# Mutating a minibinder against a Marinobacter DUF306 protein

Our target was a DUF306 domain-containing protein from Marinobacter.

Target sequence: MSLAKNVMAMLLITGSLWGCSLNAEKEGGEPGSLAGSQWLVEEIDGEPVLEGSEVTIGFTDEGRVFGSSSCNRYNGGWHVQGKELVFSQMAATRMACPETLMQQENRFLKLLGDVHGYQFAADGRLVLETGQGVTILASPAAEQE

Starting binder sequence: DEEDPEEGYIDVELIGPDEDELKKRYSIEELKEFLEENYPDYEFEFVGSESDRYFRFRLRRKQ

In silico complex, binder last:
């Protein structure tokens, strides 16, 4: 009767069966949550973000996405549907700034409008997936040095 | 250098697929609110649009 022995171990672990049968943990390696997170974009379509610029993506618990696109600000809605990430109602300001920053900004905003999926890399970075394998790579921002 | 003049223009671009729904989903008042949230020291007045994706506002520093 292995039940008694398992109960001893399981009670410490199981009530607890934190990893196994009870539930949320069993739902497996939880996909990370975007809600309440903030990200600093490192690469756009494989190109490093320009020095001296800042491209960011924030996700609120209320389904709003926001950030800096280099020279301008943007806002929109976000939600996850299965494995898909959907951005909607996106709007951005279009103030002029140095040409290279505007080119980076245009590229970012265009790709952001084509996002349909996301993954968390093993090191905790966020990968946004767009058409044709083009990606946006970002690292956690808010508490980062 | 005329950073932050008293008056100027700013455009708002709608991003996403080309569907007339973009126009339906954003009223001029909502775009104005978006601008006011991001630039609270200014007020904005809609000037016109070139398309369903670009909306031009005049901005002025609040009194």

Every structure and binding outcome here was predicted by computer, and none was measured.

## 1. Glu13Pro

We began with Glu13Pro, in the binder's first strand, and predicted binding was greatly reduced. Let's look at what the glutamate had been doing. Its backbone hydrogen-bonded to that of target Ala92, while its side chain lay against target Arg94 and formed a salt bridge with it.

With proline, the binder could not be placed reliably on the target. Proline has no charge and no amide hydrogen to donate, and it fits poorly within a strand, so it probably disrupted both kinds of interaction. We kept the starting design.

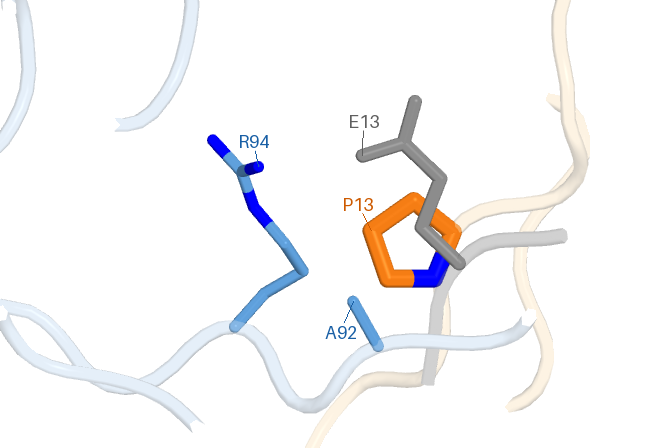
Glu13Pro overlaid on the earlier pose near target Ala92 and Arg94, with the old side chain gray, the new one orange and target residues blue. In every panel, a dashed line is a polar contact in that particular model; the description keeps to bonds found in a majority of the models.

## 2. Ile15Phe

A little farther along that strand, Ile15Phe improved predicted binding. Isoleucine had rested against target Met90 and Leu109, with a hydrogen bond between its backbone and that of Met90. Phenylalanine preserved all of this and also reached target Ala91, Ala92 and Gly113.

Notice how nonpolar those neighbors are. The broad ring seems to have covered this patch, between a target strand and a helix, more fully. This mutant became the best design so far.

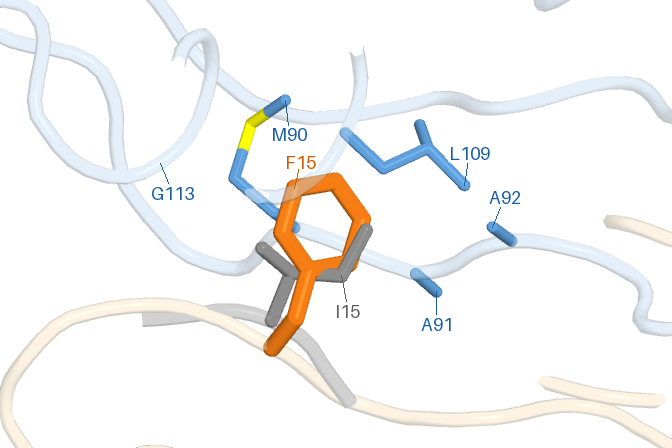
Ile15Phe among target Met90, Ala91, Ala92, Leu109 and Gly113.

## 3. Glu13Thr and Phe34Val

Together, Glu13Thr and Phe34Val were expected to reduce affinity sharply. Threonine kept the backbone bond to target Ala92 and still touched Arg94, but being neutral, it gave up the salt bridge.

Meanwhile, in the binder's second helix, Phe34 had spread across target Arg73, Tyr74, Asn75, Ala91, Ala92 and Thr93. The smaller valine reached only Asn75. Either loss could have been costly, and we could not tell them apart. Neither mutation was kept.

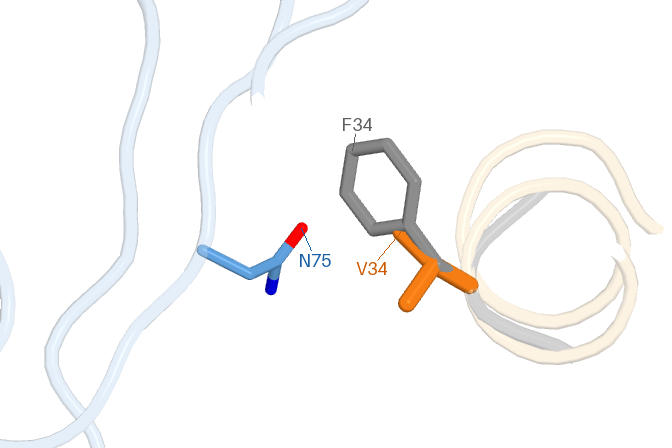
Phe34Val beside target Asn75, with the old binder overlaid on the new pose.

## 4. Val12Ala and Leu22Met

Predicted binding was reduced when Val12Ala was paired with Leu22Met. Val12, in the first strand, had only grazed target Ala91, Ala92 and Thr93, and alanine just brushed Ala92. Position 22, in the first helix, had no lasting contact with the target as either residue.

Binder Phe15 even picked up target Tyr74, so the contacts offered little explanation. Perhaps the binder lost some internal support, since valine favors a strand more than alanine does. We discarded this mutant.

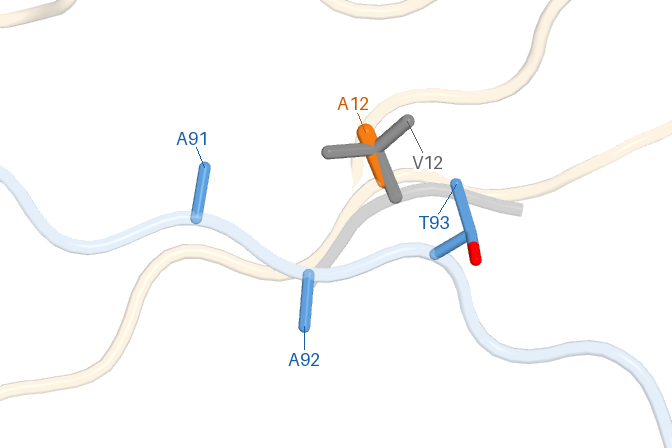
Val12Ala near target Ala91, Ala92 and Thr93.

## 5. Leu14Val and Phe15Ala

Next came Leu14Val with Phe15Ala, a combination expected to reduce affinity. Binder Leu14 had sat against target Ala91, whereas the shorter valine only skimmed Met90 and Ala91. Alanine at 15 held the backbone bond to target Met90 but lost all the ring's packing, including that on Leu109.

So the backbone link survived while the nonpolar cover around it shrank. That plausibly explained the decline, though both mutations may have contributed. Leu14 and Phe15 stayed.

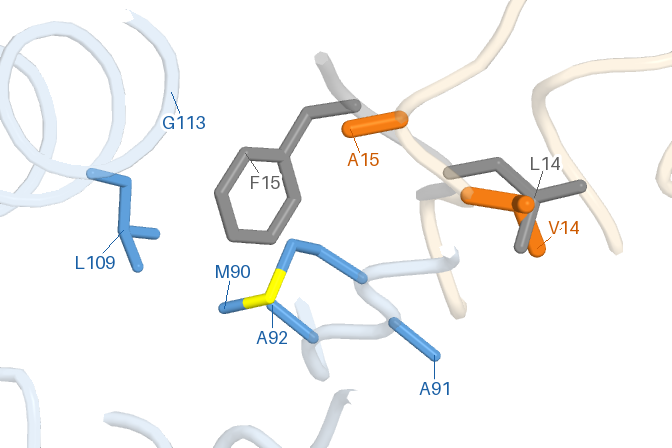
Leu14Val and Phe15Ala facing target Met90, Ala91, Ala92, Leu109 and Gly113.

## 6. Glu2Tyr and Arg25Ala

With Glu2Tyr and Arg25Ala, predicted binding was improved. Glu2, in the binder's N-terminal loop, had made no stable contact, and tyrosine came lightly against target Cys71 and Met95. In the first helix, Arg25 had been only marginally in touch with target Gln89, while alanine settled against it.

An aromatic ring may suit those sulfur-containing neighbors, and a small side chain may let the helix nestle closer. But these were modest changes, and neither was tested alone. We carried both into the best design so far.

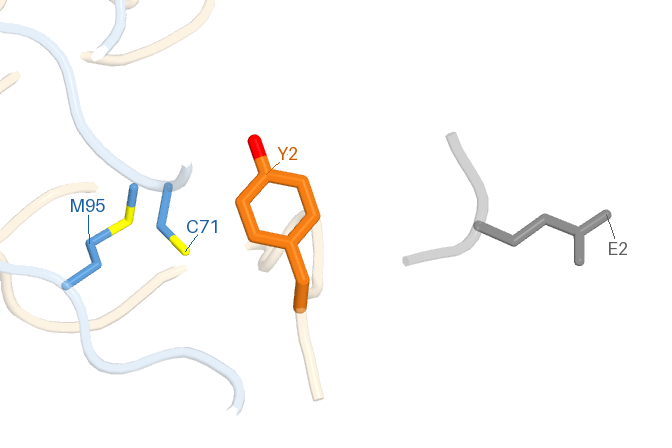
Glu2Tyr near target Cys71 and Met95, with the old binder overlaid on the new pose.

## 7. Arg58Ala

Arg58Ala left predicted binding essentially unchanged. This position, in the binder's third strand, did not engage the target before or after, which probably explains why a long, charged side chain was dispensable. With nothing gained, we retained arginine.

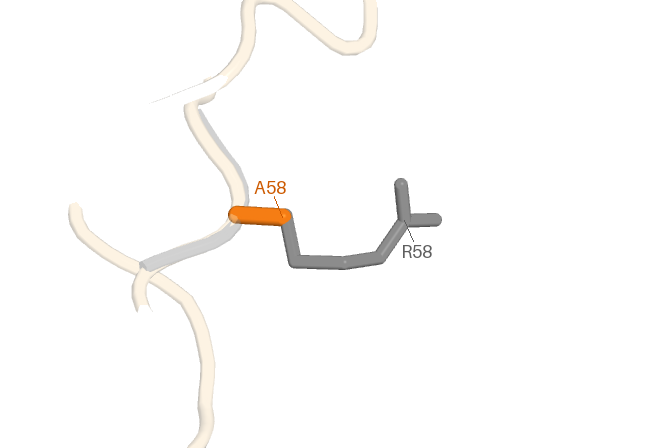
Arg58Ala, with no target residue close enough to be drawn.

## 8. Phe15Tyr and Glu21Asp

The mutant carrying Phe15Tyr and Glu21Asp was expected to reduce affinity. Tyrosine kept the backbone bond to target Met90 and the packing on Ala92 and Leu109, and it added a hydrogen bond to Arg94. However, it no longer lay against Met90, Ala91 or Gly113. In the first helix, shortening Glu21 removed a faint contact with target Gln89. Elsewhere, binder Phe34 gained contact with target Arg73.

One reading is that accommodating a hydroxyl cost more in nonpolar packing than its hydrogen bond repaid, although Asp21 may share the blame. Both mutations were dropped.

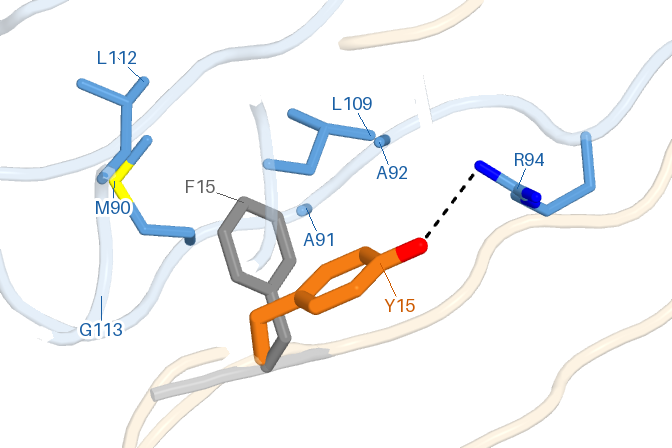
Phe15Tyr amid target Met90, Ala91, Ala92, Arg94, Leu109, Leu112 and Gly113.

## 9. Val12Tyr and Leu14Glu

Val12Tyr plus Leu14Glu greatly reduced predicted binding. Seen alone, Tyr12 looked useful: it hydrogen-bonded to target Asn75 and pressed against Ala91, Ala92 and Thr93, which valine had only grazed. Binder Pro17 also gained contact with target Gly113.

But binder Phe34 lost its hold on target Tyr74, Ala92 and Thr93, suggesting that the rings competed for the same surface. And Glu14 replaced leucine's packing on Ala91 with a charged group in glancing contact with nonpolar Met90 and Ala91. We took neither mutation forward.

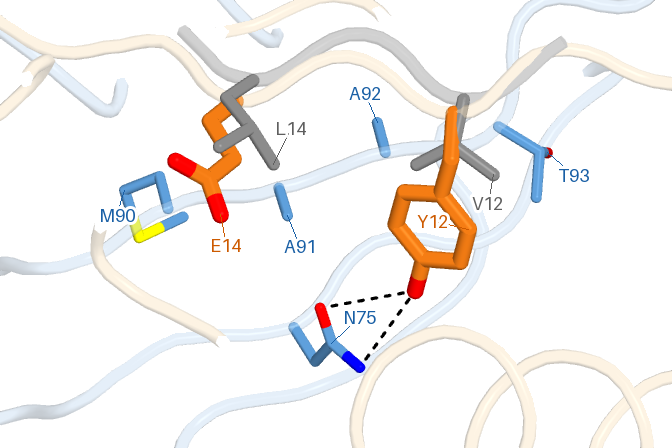
Val12Tyr and Leu14Glu near target Asn75 and Met90 through Thr93, with the old binder overlaid on the new pose.

## 10. Val12Arg and Leu14Thr

At the same positions, Val12Arg and Leu14Thr were expected to reduce affinity severely. No dependable pose emerged, so we had no new contacts to inspect.

Arginine may have been too long and charged for valine's place beside target Ala91 through Thr93, and threonine too short and polar to replace leucine on Ala91. The best design so far stood.

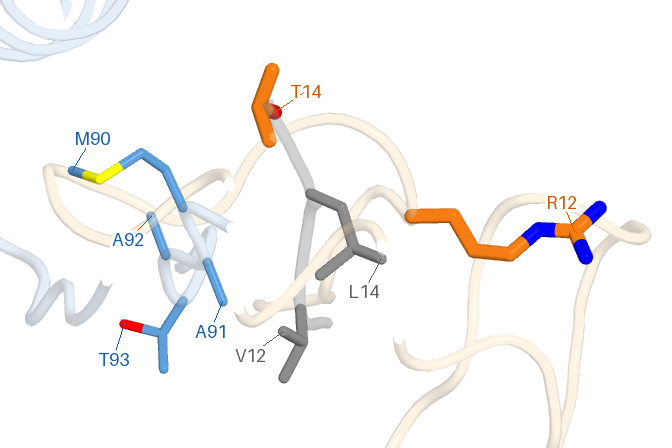
Val12Arg and Leu14Thr overlaid on the earlier pose beside target Met90, Ala91, Ala92 and Thr93.

## 11. Asp1Ser and Ser27Thr

Asp1Ser and Ser27Thr made no appreciable difference to predicted binding. Both sat in binder loops, and neither the old nor the new residues held on to the target. Small polar exchanges there apparently mattered little, and we left them out.

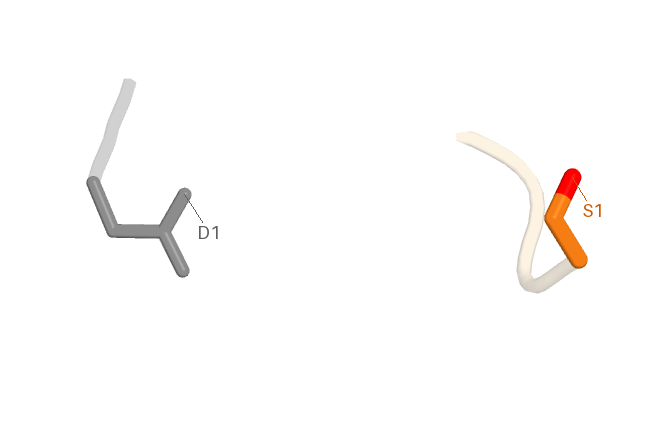
Asp1Ser, with the old binder overlaid on the new pose and no target residue near enough to show.

## 12. Gly16Asn and Pro17Val

In the loop after the first strand, Gly16Asn and Pro17Val were expected to enhance affinity. Glycine had made no lasting contact. Asparagine hydrogen-bonded to the backbones of target Phe87 and Gly113 and rested against Gly113, while its own backbone bonded to that of Gln89.

Proline had just skimmed target Phe87 and Gly113, and valine now lay against Gln89. Binder Ala25 lost its contact with Gln89, while Phe34 gained one with target Arg73.

Why might this have helped? The backbone pairing now extended into the loop, and asparagine's amide is well suited to exposed backbone groups. Removing proline may also have let the loop adjust. The pair shared the credit, and this mutant became the best design so far.

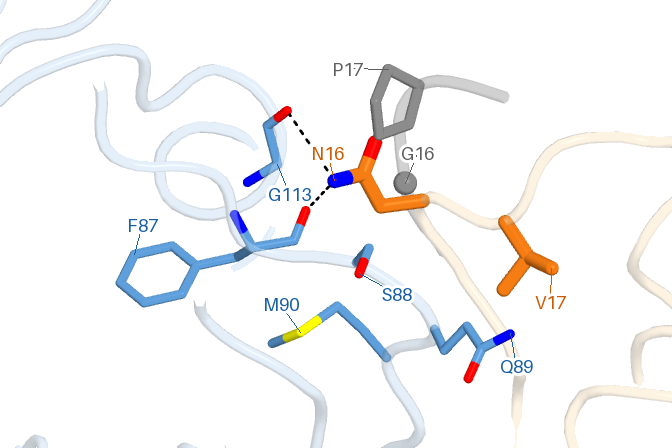
Gly16Asn and Pro17Val alongside target Phe87, Ser88, Gln89, Met90 and Gly113.

## 13. Asp4Leu and Pro5Glu

Predicted binding was sharply reduced by Asp4Leu and Pro5Glu. Neither position in the N-terminal loop had steady contact with the target in either design, yet the pose moved.

Binder Phe15 lost target Ala91, Val17 lost Gln89, and Tyr26 lost a hydrogen bond to Arg64. In exchange, binder Val12, Phe15 and Glu19 gained contact with target Thr93, Gly113 and Ser88, respectively. The original residues may have shaped the loop, but the contacts did not reveal why the binder shifted. We kept Asp4 and Pro5.

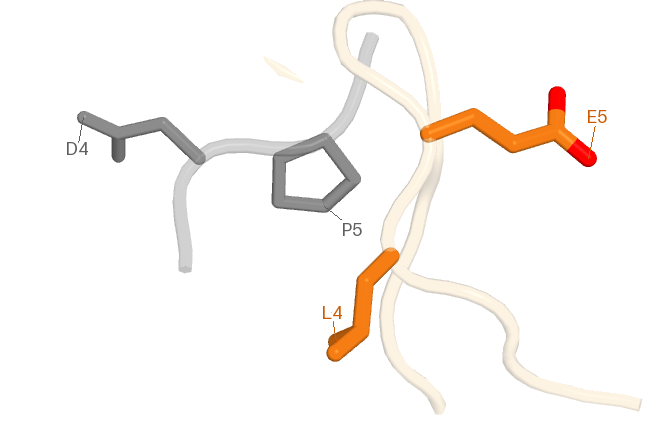
Asp4Leu and Pro5Glu, with the old binder overlaid on the new pose and no target residue within drawing range.

## 14. Asp20Ser and Lys23Glu

After Asp20Ser and Lys23Glu, predicted binding was about the same. These first-helix positions stayed clear of the target, so removing one charge and reversing another presumably disturbed nothing important. The mutations were not adopted.

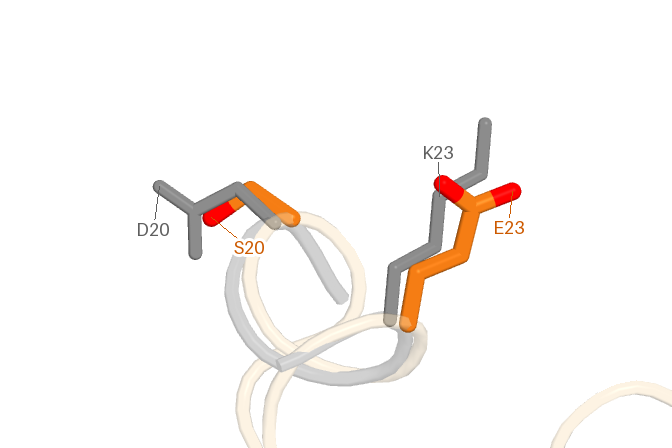
Asp20Ser and Lys23Glu, with no target residue close enough to appear.

## 15. Glu50Val

Glu50Val was expected to leave affinity largely unaltered. Valine suits strands, and this was the binder's second strand, but like glutamate it found no partner on the target. Glu50 remained.

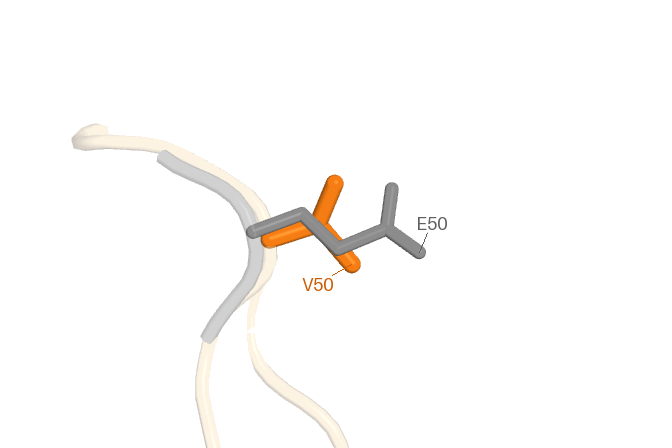
Glu50Val, too far from the target for any of its residues to be drawn.

## 16. Ser49Lys

Next door, Ser49Lys also left predicted binding about where it was. Lysine offered extra reach and a positive charge, yet it engaged the target no more than serine had. We stayed with serine.

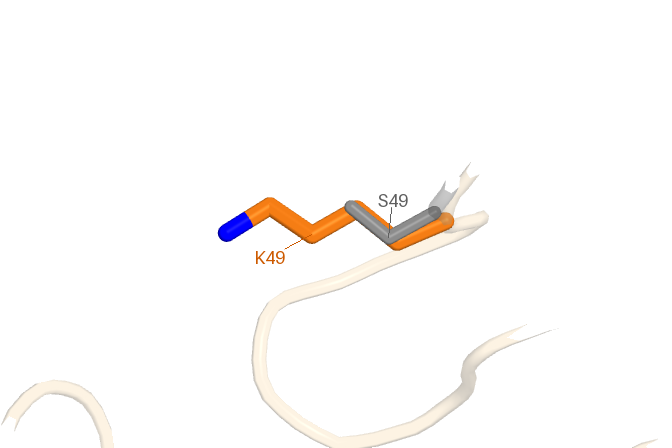
Ser49Lys, shown without target residues because none lies close enough.

## 17. Phe15Met and Val17Ile

Combining Phe15Met with Val17Ile produced no clear change in predicted binding. Methionine preserved the backbone bond to target Met90 and the packing on Met90 and Leu109, trading Ala91 for Ala92. Isoleucine lay against target Gln89, as valine had.

Between them, binder Asn16 lost its bonds to the backbones of target Phe87 and Gly113, along with its packing on Gly113. Those contacts were therefore either dispensable or compensated for here. Methionine appeared a workable nonpolar substitute, but we kept Phe15 and Val17.

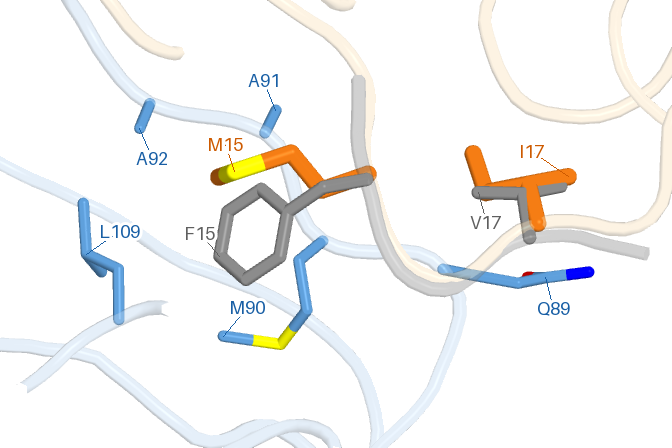
Phe15Met and Val17Ile against target Gln89, Met90, Ala91, Ala92 and Leu109.

## 18. Asp11Glu and Leu31Met

Asp11Glu and Leu31Met reduced predicted binding. Position 11, in the first strand, kept its backbone bond to target Arg94, and position 31, in the second helix, had no stable target contact either way.

The contacts did not account for this result. A change in the binder's internal packing was one possibility. Both mutations were set aside.

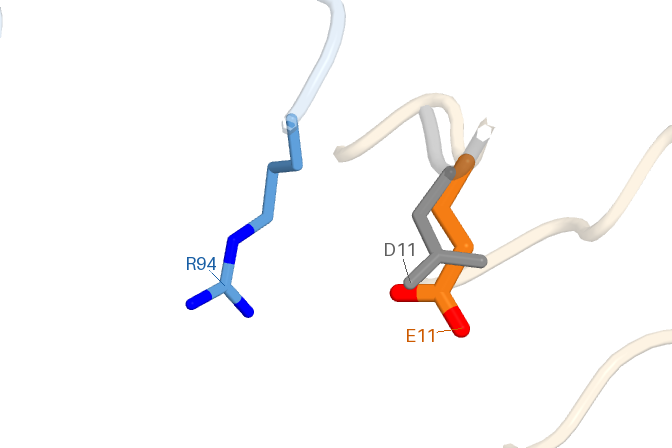
Asp11Glu beside target Arg94.

## What this target wants from a binder

The best design overall was mutant 12, carrying Glu2Tyr, Ile15Phe, Gly16Asn, Pro17Val and Arg25Ala. Its predicted binding was greatly improved over the start, and its interface was modelled with confidence.

Final binder sequence: DYEDPEEGYIDVELFNVDEDELKKAYSIEELKEFLEENYPDYEFEFVGSESDRYFRFRLRRKQ

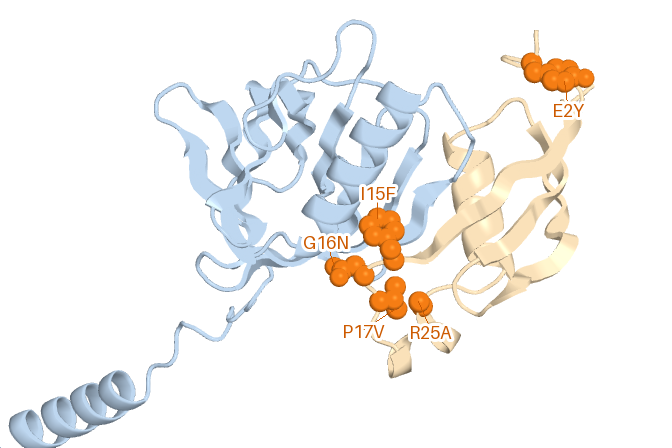
The final complex, with the target pale blue, the binder pale orange and side chains that differ from the start shown as orange spheres.

So what did the predictions favor? At the center was backbone pairing, with binder Asp11, Glu13, Phe15 and Asn16 bonded to target Arg94, Ala92, Met90 and Gln89, respectively. Around it, they favored an acidic residue at 13 for target Arg94, leucine at 14 over Ala91, and a large nonpolar side chain at 15 against Met90 and Leu109. Phenylalanine there had the clearest support. In the following loop, they favored Asn16, bonding to exposed target backbone, together with Val17 against Gln89.

Aromatic residues supplied much of the remaining surface. Binder Phe34 spanned target Arg73 to Asn75 and Ala91 to Thr93, and modestly sized Val12 appeared to leave it room. Binder Tyr26 bonded to target Arg64 and Gln89, Asn38 bonded to Arg73, and Ile10 and Tyr39 covered Thr93 and Met95, though these four were never mutated. Tyr2 and Ala25 were favored as a pair.

The predictions argued against proline at 13. With less certainty, because the mutations came in pairs, they also disfavored losing the charge at 13, shrinking 15 or 34, adding a hydroxyl at 15, replacing Val12, and making 14 shorter or polar. Most mutations away from the interface were neutral, but those at 4 and 5 suggested caution even where the binder did not touch the target.